Student: A phenylalanine, the only aromatic residue at this site, lies among helices rich in leucines and acidic side chains. It belongs to a DUF1048 domain-containing protein from Paenibacillus, and the binder is a nanobody, numbered sequentially rather than by an antibody scheme.

The target sequence is: MTLRDIFEGKKKWRAHVARVKALPREYQTVYAEIQKYLFKAGPAEVTEGNDLLAGILDLFEEGAGMGKGVLEVTGRDVAAFCDDLIKESSL

The starting nanobody is: EVQLVESGGGLVQTGDSLRLSCAASGSIGMILAFAWFRQAPGKQRELVARVLLISLTKYADFAKVRFTISRDTAKQTVYLQMSSLRPEDTAVYYCAVGGRGTTYWGQGTQVTVSS

Folding the sequences together gives this model.
């Protein structure tokens, strides 16, 4: 791991966090729940978990831009959404 | 119940491009993944490309350079842009959608690439 890799990782993470904070509040609440869930039940590899979170952020930004509520995007059972996502990601 | 309609297949020559489309409709829950598979005569159905959520893509090795999968979430439609087509790409191409432990398949669209 080089100094460029460490610096790039910190910059990428800060950009990701800024995008999350720009979401409507209801999306931020559900994102936080998903992040906790994937930490406990999701991929063991950190890079795989970060890829899923990046994909979820893209999905949430799109849903918010379309005027959808967050539970319209994930369904009412957010844990089930996460379980299904983990399953589909390993296929 | 989910219905899938593929379109865009046809007969083309080596080096040509095609864009396949697949529209999903019906009474569905959350669709998590869209995928394209293909099956040549006498061969097993194989993954071409998959998009998870809206942006997390995966490609078979033969497709990584020449094919692009994309999704229009508003229309519940997935596309496969195929370029630099070769005779070995000749197959029936199937759209598939997955979510909630269920996979739905389209009827397929024929792609034939001649010399």

Where do they meet?

Tutor: All structures and effects here are computed, not measured. The binder's CDR1 rests against that phenylalanine, target Phe81, while CDR2 spans the target's Asp51 to Glu62 helix and reaches Leu85 and Glu88. Each variant mutates the binder and is compared with the parent sequence, the best so far.

Student: What happens with Met30 to Leu in CDR1, plus Leu52 to Tyr, Ile54 to Phe and Leu56 to Tyr in CDR2?

Tutor: Predicted affinity decreases sharply. The original residues lie against target Phe81, Leu85, Leu59 and Gly55, among others, but the variant has no reliable placement. Three new aromatic rings may be too bulky here.

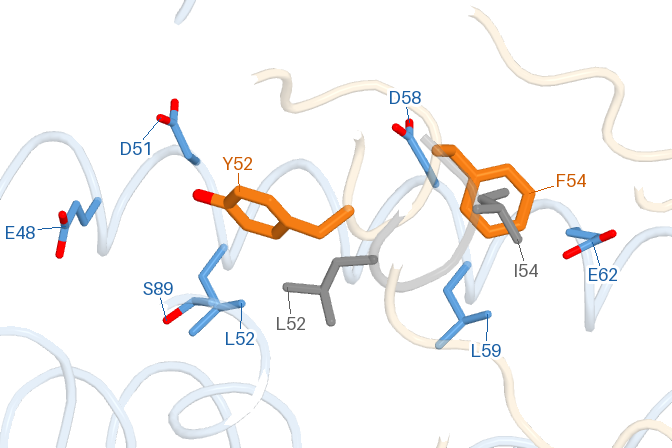
Binder Leu52 to Tyr and Ile54 to Phe near target Asp58, Leu59, Glu62 and Ser89, with old side chains gray, new ones orange and target residues blue. The close-ups each come from a single predicted structure, whose polar contacts are dashed; the discussion ignores those that don't recur across predictions.

Student: And Ala33 to Leu, in CDR1?

Tutor: It is predicted to strengthen binding, and this becomes the parent sequence. Alanine only grazes target Glu88, whereas leucine nestles against both Glu88 and Leu91. Binder Phe37 also gains contact with Leu91, so the longer side chain probably completes a small hydrophobic cluster.

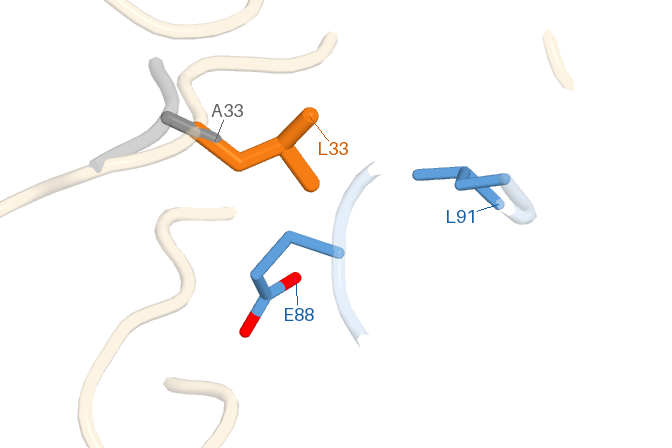
Binder Ala33 to Leu, with target Glu88 and Leu91.

Student: How about Ile28 to Asp in CDR1, Ser55 to Gly in CDR2, and Arg100 to Asn and Gly101 to Arg in CDR3?

Tutor: Predicted affinity decreases greatly, and the complex cannot be modelled with confidence. Of the replaced residues, only Ser55 has a substantial contact, hydrogen bonding to target Asp58. Glycine cannot supply that side-chain bond, which makes it a suspect.

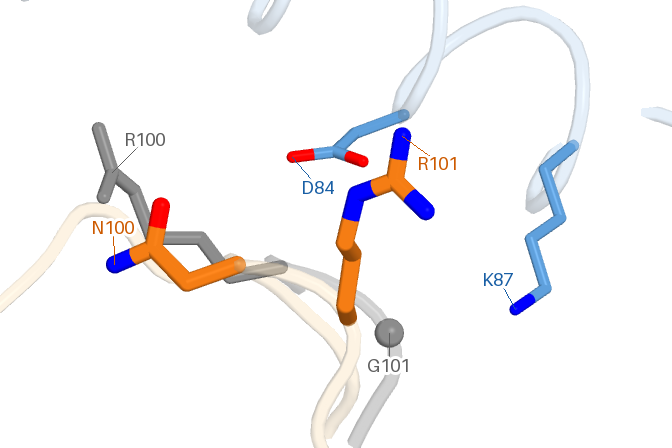
Binder Arg100 to Asn and Gly101 to Arg, with target Asp84 and Lys87.

Student: What about Arg50 to Ser, Leu56 to Phe, Lys58 to Leu and Gly98 to Arg?

Tutor: These are predicted to weaken binding severely. The nanobody shifts, and none of the new residues keeps a stable contact. Gone are Leu56's packing against target Asp51, Leu52 and Gly55, and Lys58's hydrogen bond to the backbone of target Leu91, which a leucine side chain cannot make.

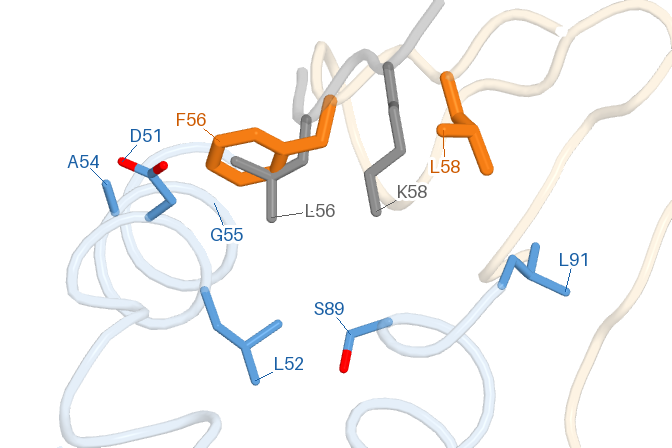
Binder Leu56 to Phe and Lys58 to Leu, with target Asp51, Leu52, Gly55 and Leu91.

Student: Suppose Ile28 to Asp, Arg100 to Asn and Gly101 to Arg come with Leu32 to Val?

Tutor: Predicted affinity increases, and all four are carried forward. Val32 keeps leucine's contacts with target Phe81, Asp84, Leu85 and Glu88. Asn100 and Arg101 make backbone hydrogen bonds to target Asp84, and Arg101 adds a salt bridge to Asp83, suiting this acidic helix. Asp28 has no lasting partner here. The contrast with the earlier variant sharing three of these mutations suggests that keeping Ser55, gaining Val32, or both, matters.

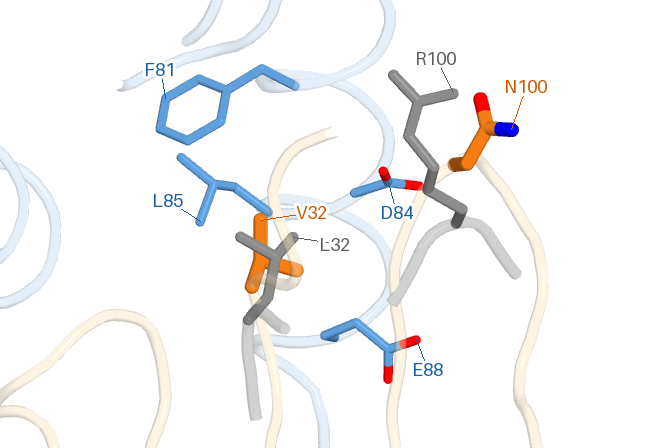
Binder Leu32 to Val and Arg100 to Asn, with target Phe81, Asp84, Leu85 and Glu88.

Student: What follows from Leu33 to Pro, Ala35 to Asn, Ile54 to Trp and Leu56 to Ser?

Tutor: A large decrease in predicted affinity. Pro33 no longer reaches target Leu91, and Trp54 and Ser56 both leave the target's Asp51 to Glu62 helix. Binder Val32 also loses target Phe81 and Leu85. New polar bonds to target Glu62 apparently cannot replace so much packing.

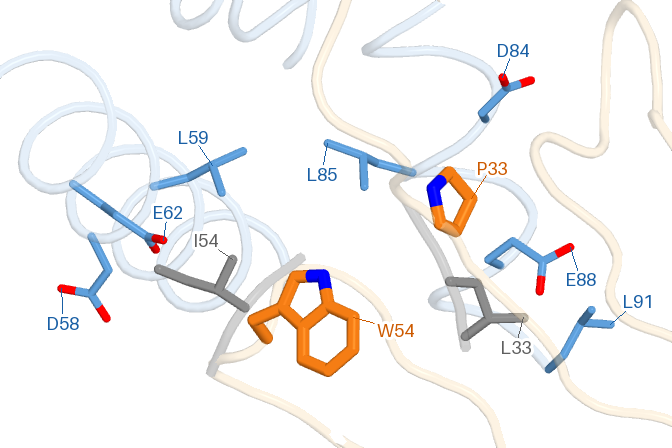
Binder Leu33 to Pro and Ile54 to Trp, with target Leu59, Glu62, Glu88 and Leu91.

Student: And Leu52 to Tyr, Ile54 to Val, Leu56 to Lys and Gly99 to Asp?

Tutor: The set is predicted to weaken binding. Val54 keeps isoleucine's partners, but Tyr52 loses target Leu85, and Lys56 gives up target Leu52 and Gly55 while forming a salt bridge with Asp51. An exposed charge pair may be poor payment for nonpolar contact. Asp99 also sits near the like-charged target Asp84.

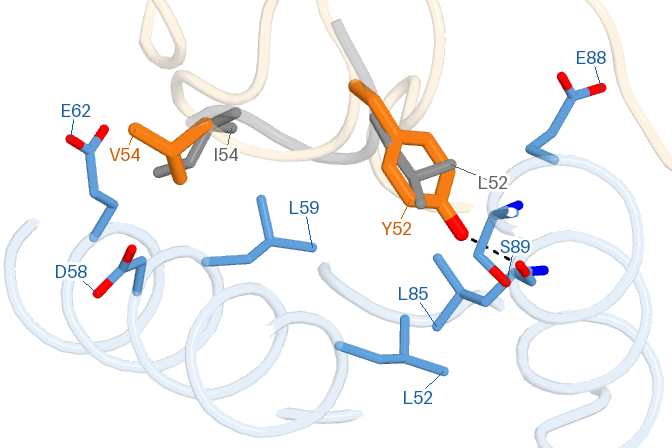
Binder Leu52 to Tyr and Ile54 to Val, with target Leu59, Leu85, Glu88 and Ser89.

Student: What do Leu33 to Ile, Leu53 to Pro, Leu56 to Pro and Arg101 to Ser do?

Tutor: Predicted affinity decreases steeply. Leu53 lies among target Gly55, Ile56, Phe81 and Leu85, but proline retains only Gly55. Pro56 loses contact, Ile33 misses target Leu91, and Ser101 cannot form the salt bridge. Two prolines may well distort CDR2.

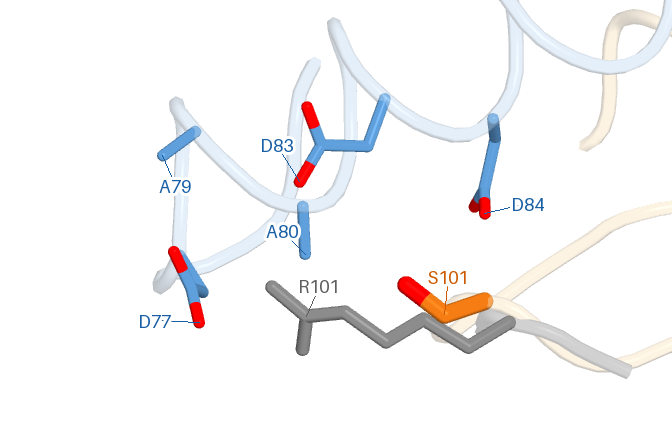
Binder Arg101 to Ser, with target Ala80, Asp83 and Asp84.

Student: How do Val32 to Arg, Leu33 to Met, Arg50 to Leu and Thr103 to Trp fare?

Tutor: Predicted affinity is about unchanged, so the parent sequence stays. Arg32 keeps valine's contacts and adds salt bridges to target Asp84 and Glu88, while Met33 preserves leucine's packing. Trp103 trades a hydrogen bond to target Lys87 for contact with Leu91, and CDR3 loses its backbone bonds to Asp84. Gains and losses may cancel.

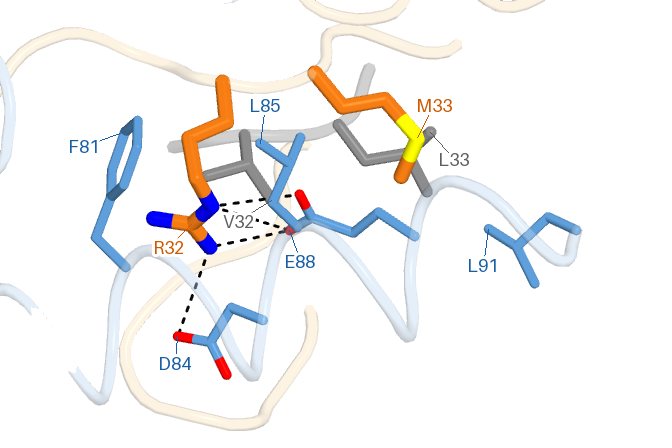
Binder Val32 to Arg and Leu33 to Met, with target Phe81, Asp84, Glu88 and Leu91.

Student: And Met30 to Asn alone?

Tutor: Predicted binding holds roughly steady. Methionine touches target Leu59, Thr74 and Phe81, whereas asparagine hydrogen bonds to the backbone of Gly75. This position beside a target loop seems to accept either chemistry.

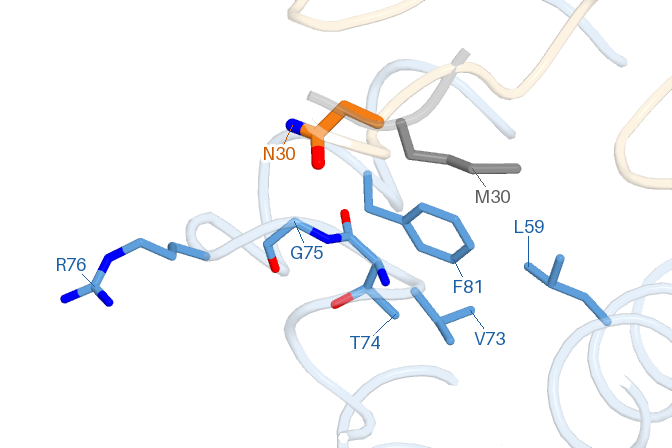
Binder Met30 to Asn, with target Leu59, Thr74, Gly75 and Phe81.

Student: What about Arg50 to Asn, Leu53 to Lys, Gly98 to Pro and Gly99 to Val?

Tutor: They are predicted to weaken binding greatly. Lys53 abandons leucine's hydrophobic patch for target Asp58, plausibly because burying a charge is costly. Binder Val32 and Leu52 lose packing too, despite new contacts from Asn50 and Pro98 to target Glu88.

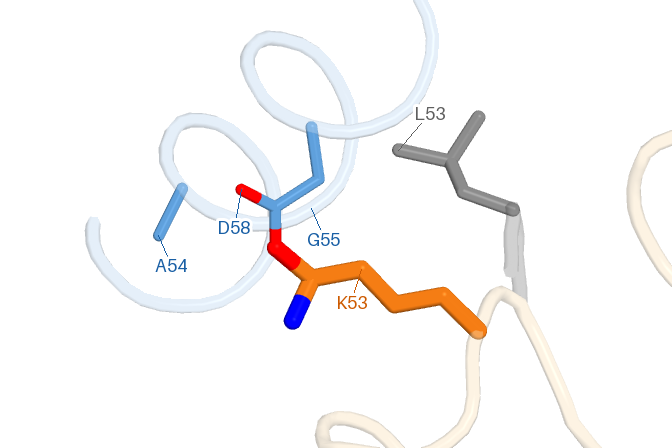
Binder Leu53 to Lys, with target Gly55 and Asp58 and the old binder laid onto the new pose.

Student: What does Leu52 to Gly do by itself?

Tutor: Predicted affinity decreases drastically. The binder's leucine covers target Leu85, Glu88 and Ser89, while glycine merely brushes Glu88. Neighbouring contacts rearrange, with binder Leu53 losing target Gly55, so this side chain probably helps seat the whole loop.

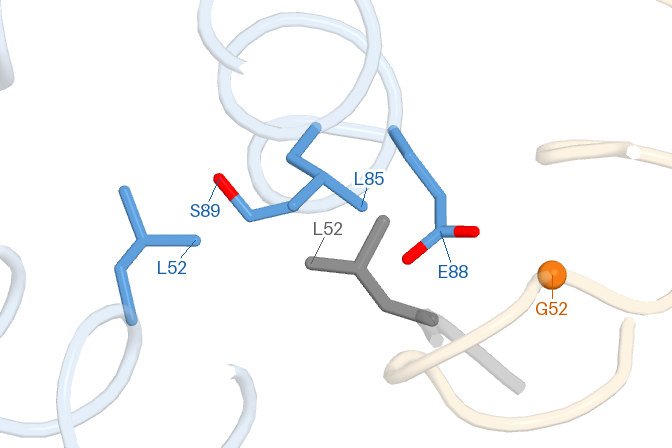
Binder Leu52 to Gly, with target Leu85, Glu88 and Ser89.

Student: And Leu52 to Ser, Leu56 to Ser, Lys58 to Met and Thr103 to Leu?

Tutor: Here predicted affinity decreases by a wide margin. Ser52 hydrogen bonds to target Glu88 but loses leucine's packing, and Ser56 and Met58 disengage. Binder Leu53 also comes off target Gly55, Ile56 and Leu85. Small polar residues seem poor substitutes for the CDR2 leucines.

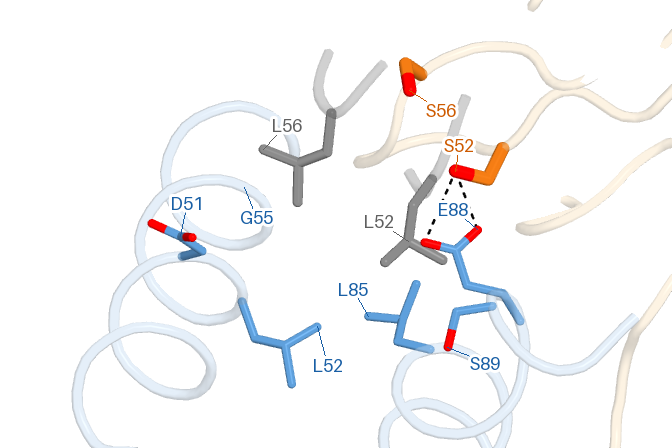
Binder Leu52 to Ser and Leu56 to Ser, with target Asp51, Gly55, Leu85 and Glu88.

Student: What happens with Arg101 to Pro?

Tutor: Predicted affinity hardly moves. Arginine's contacts with target Ala80, Asp83 and Asp84 disappear, while binder Gly99 gains a backbone hydrogen bond to target Lys87. The salt bridge therefore looks dispensable, perhaps because the loop adjusts.

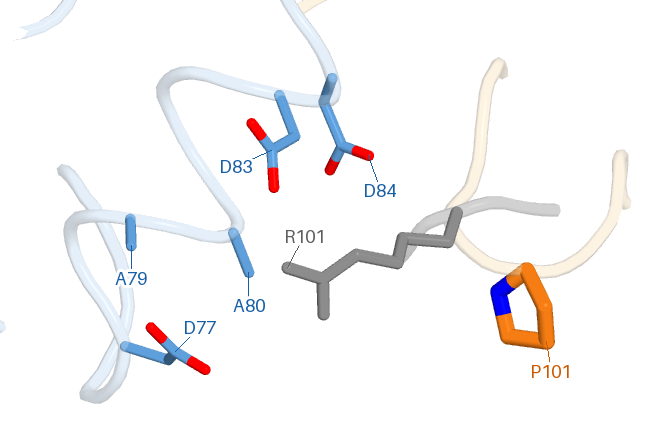
Binder Arg101 to Pro, with target Ala80, Asp83 and Asp84.

Student: And Thr103 to Ser, also in CDR3?

Tutor: No real change is predicted. Serine keeps a hydroxyl but loses threonine's hydrogen bond to target Lys87, suggesting that bond contributes little.

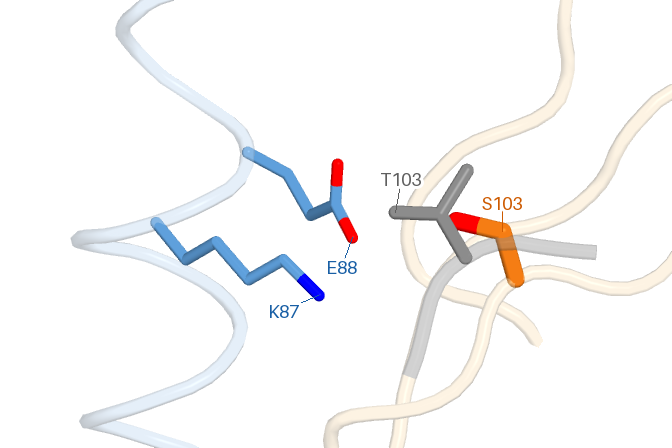
Binder Thr103 to Ser, with target Lys87 and Glu88.

Student: How does Leu53 to Ala compare?

Tutor: It is predicted to weaken binding. Alanine still touches target Gly55 but cannot reach Ile56, Phe81 or Leu85. As the only mutation, it suggests this patch between two helices needs a sizeable nonpolar side chain.

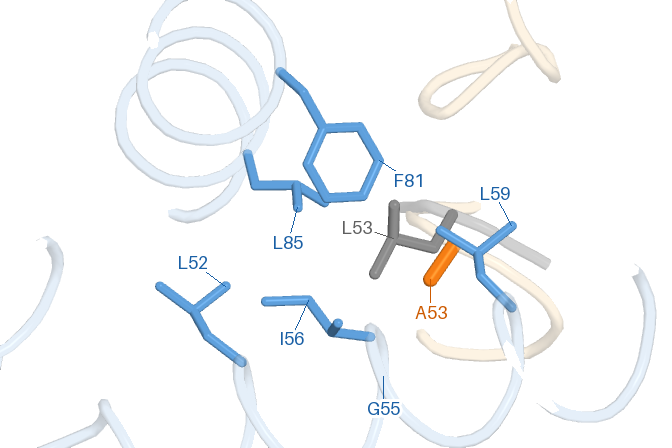
Binder Leu53 to Ala, with target Gly55, Ile56, Phe81 and Leu85.

Student: What about Ile54 to Val, Leu56 to Ile, Lys58 to Glu and Gly99 to Gln?

Tutor: Predicted affinity stays about level, and the parent sequence is kept. Val54 holds target Asp58, Leu59 and Glu62, but Ile56 makes only light contact, and Glu58 loses the bond to target Leu91 and approaches the like-charged Glu88. The contacts don't explain why this costs so little.

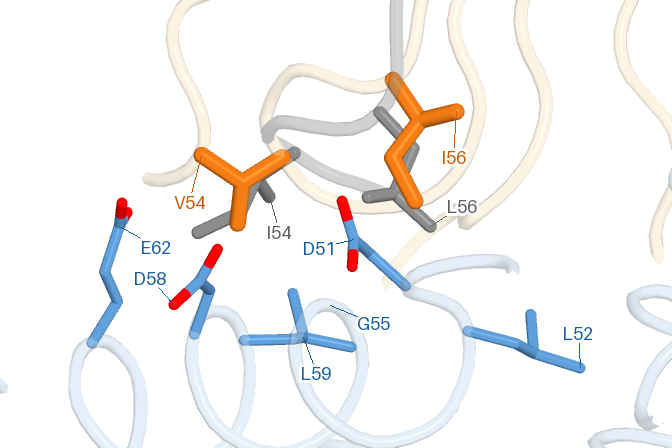
Binder Ile54 to Val and Leu56 to Ile, with target Asp51, Gly55, Asp58, Leu59 and Glu62.

Student: And Ile31 to Pro, Ile54 to Leu, Gly98 to Thr and Gly99 to His?

Tutor: Together they are predicted to strengthen binding, and all are kept. Where glycine scarcely meets target Glu88, Thr98 hydrogen bonds to it and packs against both it and Asp84. Binder Arg50 gains a salt bridge to Glu88 too. Leu54 keeps isoleucine's partners, and Pro31 and His99 make little or no contact. The network around Glu88 is a plausible cause, though no mutation is isolated.

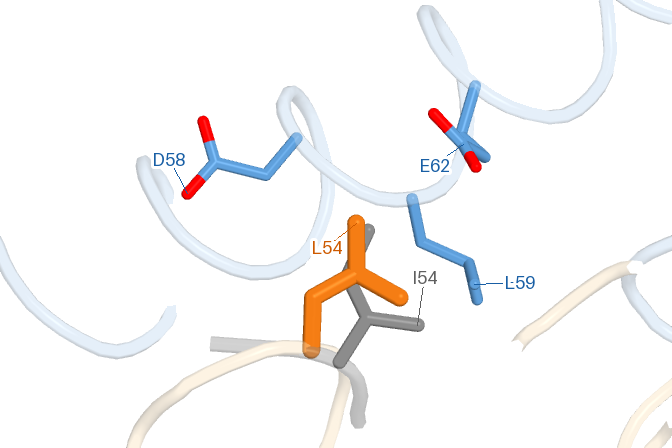
Binder Ile54 to Leu, with target Asp58, Leu59 and Glu62.

Student: Which design comes out best?

Tutor: That last variant, with predicted affinity far above the start and a confidently modelled interface, in which binder Asp28 now forms a salt bridge with target Arg76.

Its sequence is: EVQLVESGGGLVQTGDSLRLSCAASGSDGMPVLFAWFRQAPGKQRELVARVLLLSLTKYADFAKVRFTISRDTAKQTVYLQMSSLRPEDTAVYYCAVTHNRTTYWGQGTQVTVSS

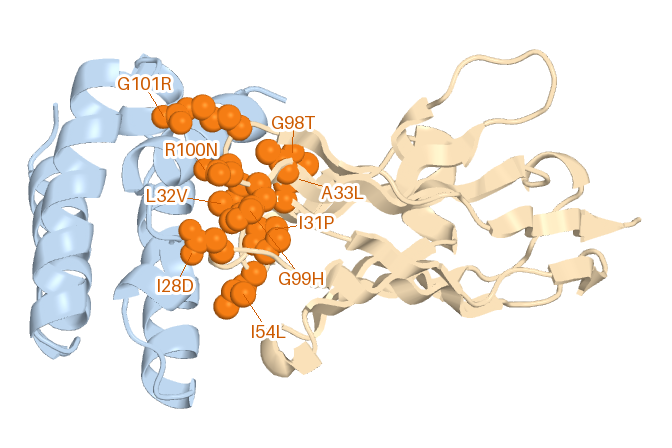
The final complex, with the target pale blue, the binder pale orange and side chains that differ from the start as orange spheres.

Student: So what does this target want from a binder?

Tutor: The predictions favor an aliphatic core: binder Leu52 against target Glu88 and Ser89, Leu53 against Ile56 and Leu85, and Leu33 near Glu88 and Leu91. Single mutations support all three. The better designs also keep valine, isoleucine or leucine at binder positions 32, 54 and 56, though the arginine-bearing variant at 32 holds level.

Around that core, they favor hydrogen-bond donors and positive charges facing the target's acidic residues, such as binder Arg50 and Thr98 at Glu88, although those arrangements are supported only in combination. Binder positions 30, 101 and 103 tolerate the single substitutions tried. The clearest thing to avoid is shrinking Leu52 or Leu53. Aromatic rings or prolines in CDR2, or lysine or serine replacing its leucines, appear only in combined variants predicted to bind more weakly.